Nanobody substitutions against structural protein 3 of Pseudomonas phage PAJU2

Target, structural protein 3: AKNNVVKAQGTDLYFIDPDTHVVMNAGCITSLSGIDTSIDQIETTCLNETARSYVAGLATPGTATFSINTNPQDPVHIRLLELKNAGVSLDWAVGWSDGTSAPTAVLDSSGEYDFDVPADRSWLLFEGYMNSFSFEFAQNAVVTSSIGIQVSGEPVLIPKSTS

Starting nanobody: QVQLVESGGALVQPGGSLRLSCAASGFLSSITAMRWYRQAPGKEREWVAAIKIYKSRPTYEDSVKGRFTISRDDARNTVYLQMNSLKPEDTAVYYCAARDARRSSRQYTEEGRLHWGQGTQVTVSS

Predicted starting complex, target first:
Amino acid sequence: AKNNVVKAQGTDLYFIDPDTHVVMNAGCITSLSGIDTSIDQIETTCLNETARSYVAGLATPGTATFSINTNPQDPVHIRLLELKNAGVSLDWAVGWSDGTSAPTAVLDSSGEYDFDVPADRSWLLFEGYMNSFSFEFAQNAVVTSSIGIQVSGEPVLIPKSTS
Amino acid sequence: QVQLVESGGALVQPGGSLRLSCAASGFLSSITAMRWYRQAPGKEREWVAAIKIYKSRPTYEDSVKGRFTISRDDARNTVYLQMNSLKPEDTAVYYCAARDARRSSRQYTEEGRLHWGQGTQVTVSS
């Protein structure tokens, strides 16, 4: 079918609180980008070649960034700042706009919590720690924050179930 | 359907090493972790090791830390368990399991979301 695109509007960002094990929604996010892992190049170019050649090397995780309209009365925003200052690695889940359901956290056999995601929505799962949390006070604007996450490991895309 | 096939179980002497393999096939798009379990005769199945696909580090049960290593070969959809310094108490049927992250209509413990292999026997005896 034509127009099988997924809009960025309607995207949710969730994380598992490492202390309470509750899934929290980061709230009103205004952008989300950079959830990526790149692969280094190992050059194999021979002296008799006129173009460079490469093989794949180490995977290098990217830095994700999301923005919020910062609300000091929102306990989730306060908790995000606390977790950033603690430097703890978190599990993150991006819910795409093709659904609205929230994930839950489920205790696994190792004693760690992990996401259980609804089948009626597409998901992007990743691990990372927040490495920056800015505040911007601009004339004629709401207060915003830009939050950086150092991604670790490889993000996983779980498509919405079509059945 | 997710299918898991373990291989590599054998009889080994104490202090020996063994590498188990678990080949995964079928519809894997919602699989977020691969795990190893074991079941000794007359005992309940216990978790041994896990590797979560989106996380940077595997996890291990305390009694196997430093001796066992879980790893992945994504190109072959295969997970390995390298077992070193084997002890008689490691004797068990070893099972591979795949964790499906998609919510099921059953509201059970995490283990209800696992797809299981048939197991491979490891015997450590002097």
């Amino acid at each position: 079918a034509k127009n099988n695109v997924v809009k960025a509007q309607g995207t949710d960002l969730y994380f598992i609180d490492p202390d309470t094990h509750v899934v929290m929604n980061a709230g009103c996010i205004t952008s989300l980008s950079g959830i990526d892992t790149s692969i280094d190049q190992i050059e194999t170019t021979c002296l008799n070649e006129t173009a460079r050649s490469y093989v794949a090397g180490l995977a290098t995780p990217g830095t994700a960034t999301f923005s919020i309209n910062t609300n000091p009365q929102d306990p989730v925003h306060i908790r995000l700042l606390e977790l950033k200052n603690a430097g703890v690695s978190l599990d993150w889940a991006v819910g795409w706009s093709d659904g609205t359901s929230a994930p839950t956290a489920v205790l696994d056999s190792s004693g760690e919590y992990d996401f259980d995601v609804p089948a009626d929505r597409s998901w992007l799962l990743f691990e990372g720690y927040m490495n920056s949390f800015s505040f911007e006070f601009a004339q004629n604007a709401v207060v915003t924050s830009s939050i950086g996450i150092q991604v670790s490991g490889e993000p996983v895309l779980i498509p919405k179930s079509t059945s | 359907q997710v299918q898991l096939v373990e291989s590599g179980g054998a009889l080994v002497q104490p202090g020996g090493s063994l590498r188990l393999s678990c080949a995964a096939s079928g519809f894997l798009s919602s699989i977020t972790a691969m795990r190893w379990y074991r079941q000794a005769p007359g005992k309940e199945r216990e978790w041994v090791a896990a590797i979560k696909i989106y996380k940077s580090r595997p996890t291990y049960e305390d009694s196997v830390k430093g001796r066992f290593t879980i790893s992945r070969d994504d190109a072959r959809n295969t997970v390995y368990l390298q077992m070193n310094s084997l002890k008689p108490e490691d004797t068990a049927v070893y099972y591979c399991a795949a964790r499906d992250a998609r919510r099921s209509s059953r509201q059970y413990t995490e283990e209800g979301r696992l797809h299981w292999g048939q197991g491979t026997q490891v015997t450590v005896s002097s």

The site is an acidic, largely strand-built surface that includes target D91, D108, E112, D114, D116 and E127, along with nonpolar V106, L107, V156 and I158. All structures and binding changes here are computed predictions, with no measurement to confirm them. Numbering is sequential along each chain and follows no antibody scheme. Each step makes one substitution in the parent sequence, the best nanobody so far.

1. Would dropping T109->S mean missing a better binder? No, it is predicted to bind about the same. Neither threonine nor the smaller serine keeps a stable hold on the target from this CDR3 position, so the parent sequence stands.

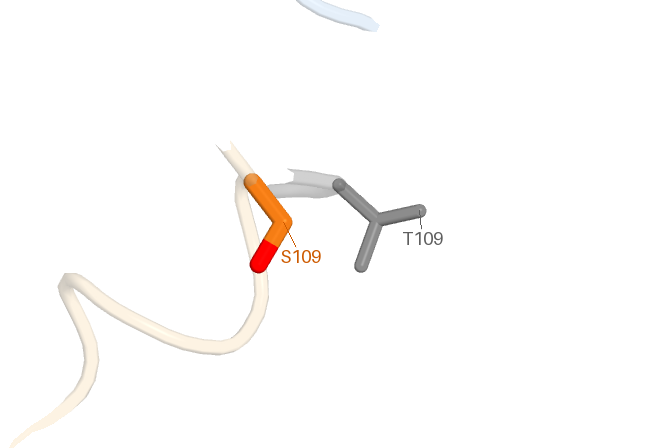
T109->S, with the old side chain gray and the new one orange; target residues, blue in these close-ups, are too distant to appear here. Each close-up shows one of several predicted models, with close polar atoms joined by dashes; the description keeps to bonds found in a majority of the models.

2. Does E110->F improve recognition of the target? Yes, predicted recognition improves. The CDR3 glutamate lies against target D108, one acid beside another, whereas phenylalanine rests on both D108 and V106. Removing a like charge and covering nonpolar surface may both help. The substitution is carried forward.

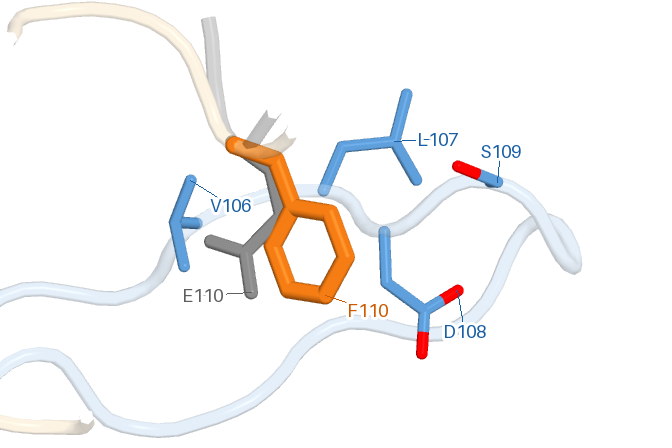
E110->F beside target V106, L107, D108 and S109.

3. What is the net effect of R102->Q? Essentially none is predicted. In CDR3, glutamine preserves arginine's contact with target I158 and its hydrogen bond to the P159 backbone, while trading S161 for A119. The positive charge appears dispensable here, but the parent sequence stays as it is.

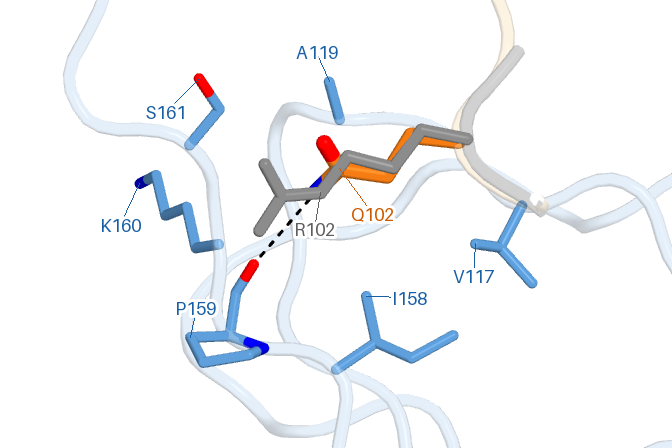
R102->Q among target A119, I158, P159 and S161.

4. If S56->Q is made, does binding suffer? No, it is expected to hold steady. The CDR2 serine hydrogen-bonds to target E127 and touches S152, while glutamine only grazes E154. A new salt bridge from binder R57 to target E112 may offset the loss. Serine stays.

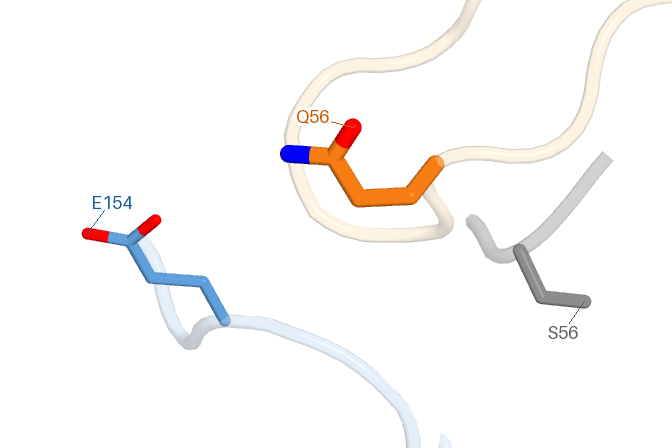
S56->Q near target E154, with the old binder laid onto the new pose.

5. What's the binding outcome of S30->I? A slight predicted reduction. This CDR1 position sits at the rim, where serine brushes target I158 and isoleucine brushes P159. Binder R72 and R99 lose salt bridges to target E154 and D116, though neighboring CDR1 residues gain contacts, so no single cause stands out. The substitution is left behind.

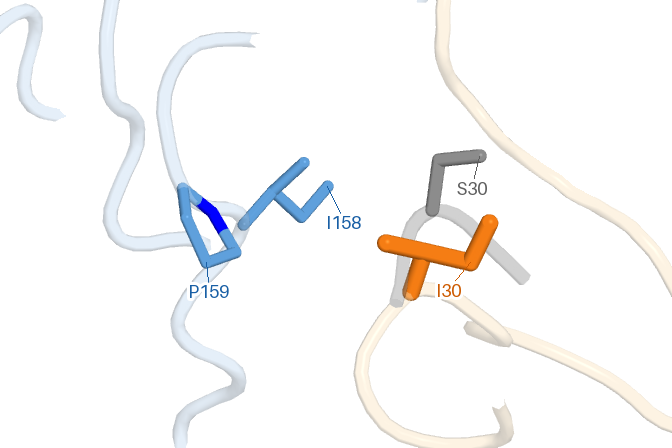
S30->I beside target I158 and P159.

6. Would leaving out R102->W mean missing a better binder? Yes, it is predicted to bind slightly better. Tryptophan gives up the hydrogen bond to the target P159 backbone but spreads over A119, I158 and S161, and binder T32 now meets target I158. Since glutamine also reaches A119 without benefit, the broad ring probably supplies the advantage. W102 joins the parent sequence.

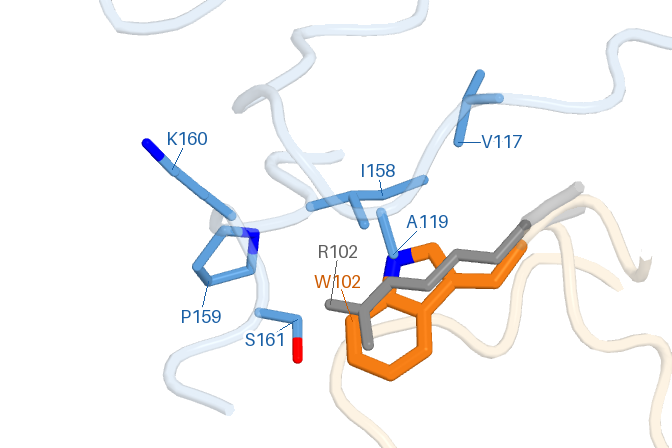
R102->W among target A119, I158, P159 and S161.

7. Does R103->I confer better recognition? No, modelled recognition worsens. This CDR3 arginine hydrogen-bonds to target T104 and the backbones of A102 and V117, and lies along D116 and P118. Isoleucine merely skims D116, and binder A101 also loses its backbone bond to target V117. A short, nonpolar side chain apparently cannot sustain this network, so arginine stays.

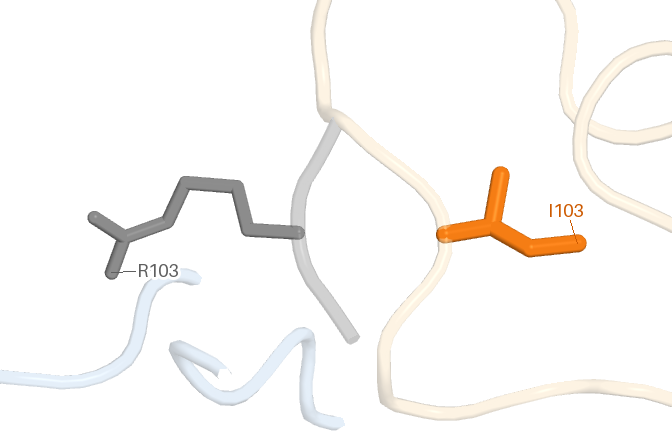
R103->I, with the old binder laid onto the new pose and no target residue near enough to draw.

8. What is the net effect of giving the parent sequence E111->D? A predicted gain in binding. The CDR3 glutamate hydrogen-bonds to target S109. Aspartate keeps that bond, adds one to the S109 backbone and pairs its own backbone with target L107. The shorter side chain plausibly lets the loop settle closer, outweighing losses such as the salt bridge from binder R99 to target D114. D111 is carried forward.

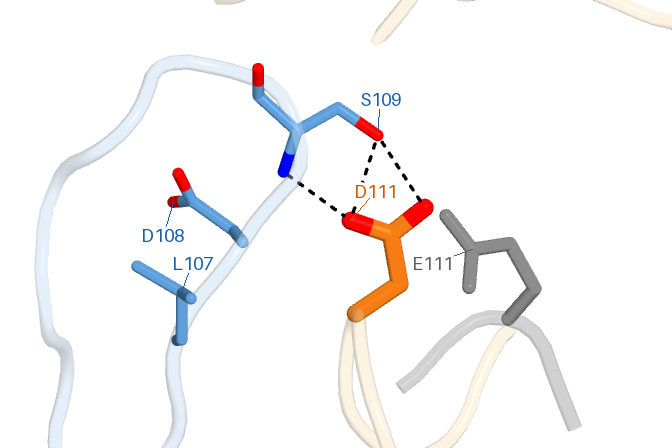
E111->D beside target L107, D108 and S109, with the old binder laid onto the new pose.

9. If K52->H is made, does binding suffer? Yes, it is predicted to suffer badly. The CDR2 lysine forms salt bridges with target D108 and E112 and leans on D114. The variant yields no reliable bound structure, but histidine, shorter and mostly uncharged, is presumably a poor match for this acidic cluster. Lysine is retained.

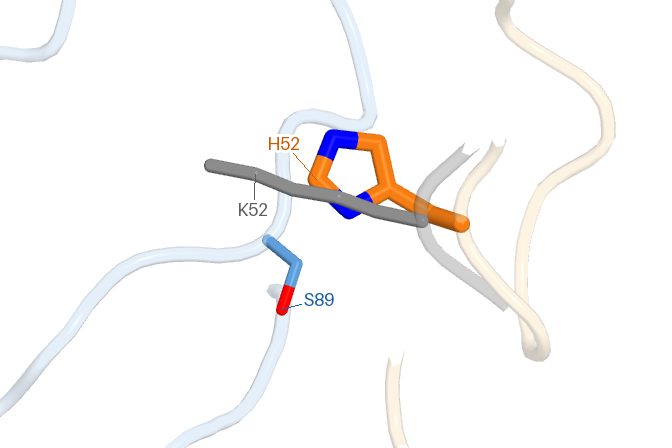
K52->H near target S89, with the old binder laid onto the new pose.

10. What's the binding outcome of L28->F? A large computed reduction. Neither side chain makes lasting contact with the target from this CDR1 position. Binder D111 loses its backbone bond to target L107 while other contacts form, which hardly explains so large a drop. The ring might disturb the loop's shape. Leucine stays.

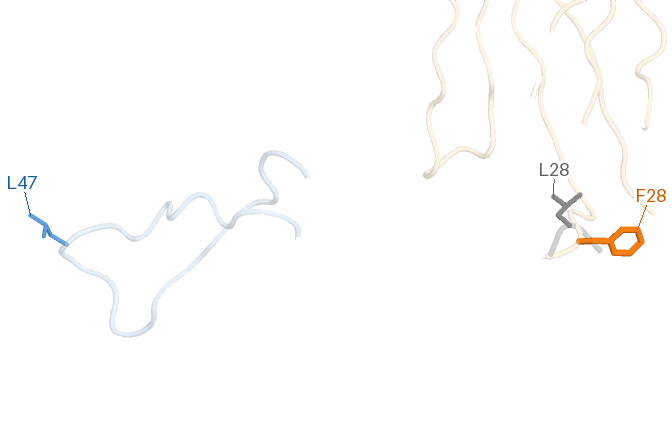
L28->F near target L47.

11. Would skipping R99->V mean missing a better binder? No, predicted binding declines sharply. The CDR3 arginine forms a salt bridge with target D116 and a hydrogen bond to the F115 backbone. Valine's side chain can make neither, which may be why the variant cannot be placed on the target with confidence. The parent sequence keeps R99.

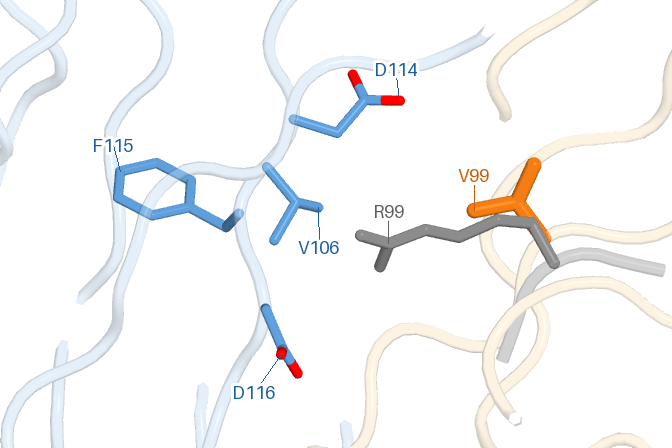
R99->V among target V106, D114, F115 and D116.

12. Does R106->E improve recognition? No, predicted recognition is about unchanged. Neither residue steadily engages the target from this part of CDR3, which probably explains why a charge reversal is tolerated despite the acidic site. Some contacts elsewhere come and go, and the substitution is not adopted.

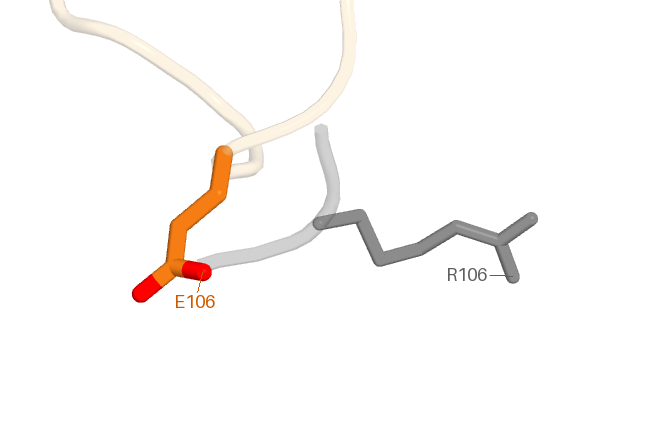
R106->E, with the old binder laid onto the new pose and no target residue near enough to draw.

13. What is the net effect of G26->I? A large predicted loss. This CDR1 glycine has no persistent target contact, and the variant has no dependable modelled placement, so contacts offer no explanation. Glycine may permit a backbone turn that branched isoleucine resists. The parent sequence is unchanged.

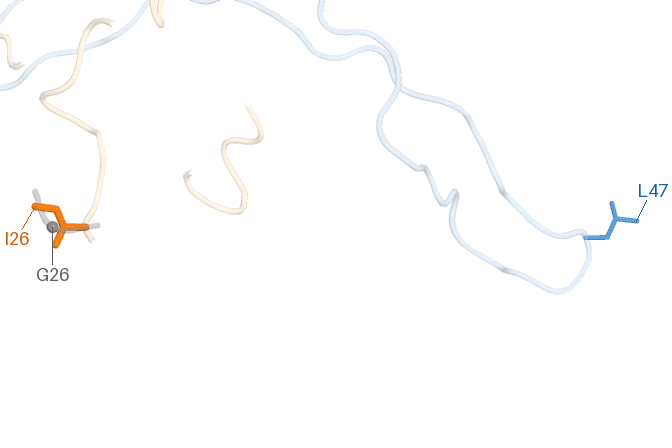
G26->I near target L47.

14. If F110->E is made, does binding suffer? Yes, it is expected to weaken. Phenylalanine now covers target L107, D108 and S109, whereas glutamate touches only D108, and binder D111 loses its backbone bond to target L107. This reversal of step 2 supports the view that an uncharged ring suits the patch better than an acid. F110 stays.

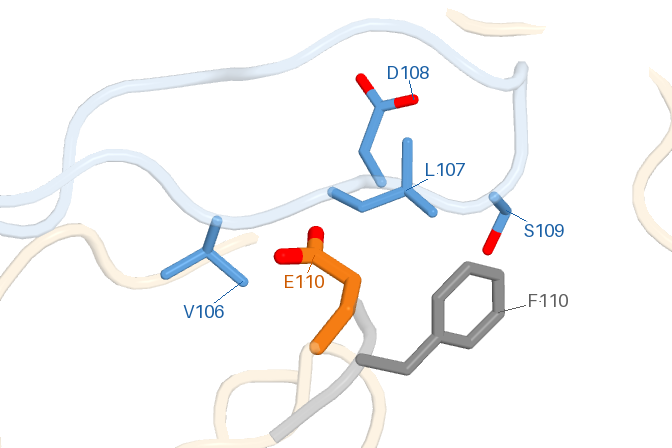
F110->E beside target V106, L107, D108 and S109.

The best design overall carries R102->W + E110->F + E111->D, all in CDR3, and is predicted to bind far better than the starting nanobody.

Final sequence: QVQLVESGGALVQPGGSLRLSCAASGFLSSITAMRWYRQAPGKEREWVAAIKIYKSRPTYEDSVKGRFTISRDDARNTVYLQMNSLKPEDTAVYYCAARDAWRSSRQYTFDGRLHWGQGTQVTVSS

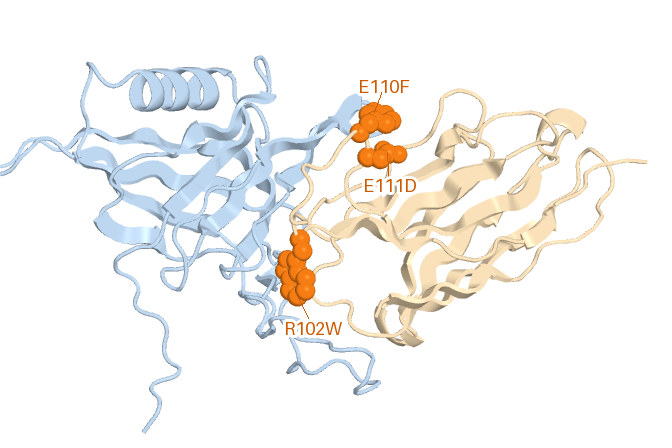
The whole final complex, with the target pale blue, the binder pale orange and the side chains that differ from the start as orange spheres.

What does this target want from a binder? The predictions favor long, positive side chains at binder positions 52, 99 and 103. K52 faces target D108 and E112, R99 pairs with target D116, and R103 hydrogen-bonds to target A102, T104 and V117. The replacement tried at each lowers predicted binding. Binder I53, Y54 and K55 extend the interface across target V156, L125 and D91, though no step tests them.

Around these charged residues, the predictions favor phenylalanine at binder 110 over target L107 to S109, a short aspartate at binder 111 to hydrogen-bond with the same stretch and, more mildly, tryptophan at binder 102 against target A119 and I158. They disfavor glutamate at binder 110, beside target D108, and added bulk in CDR1, strongly at G26 and L28 and slightly at S30. Lack of contact does not make a position safe to change: binder 106 and 109 tolerate the substitutions tried, while 26 and 28 are best left as glycine and leucine.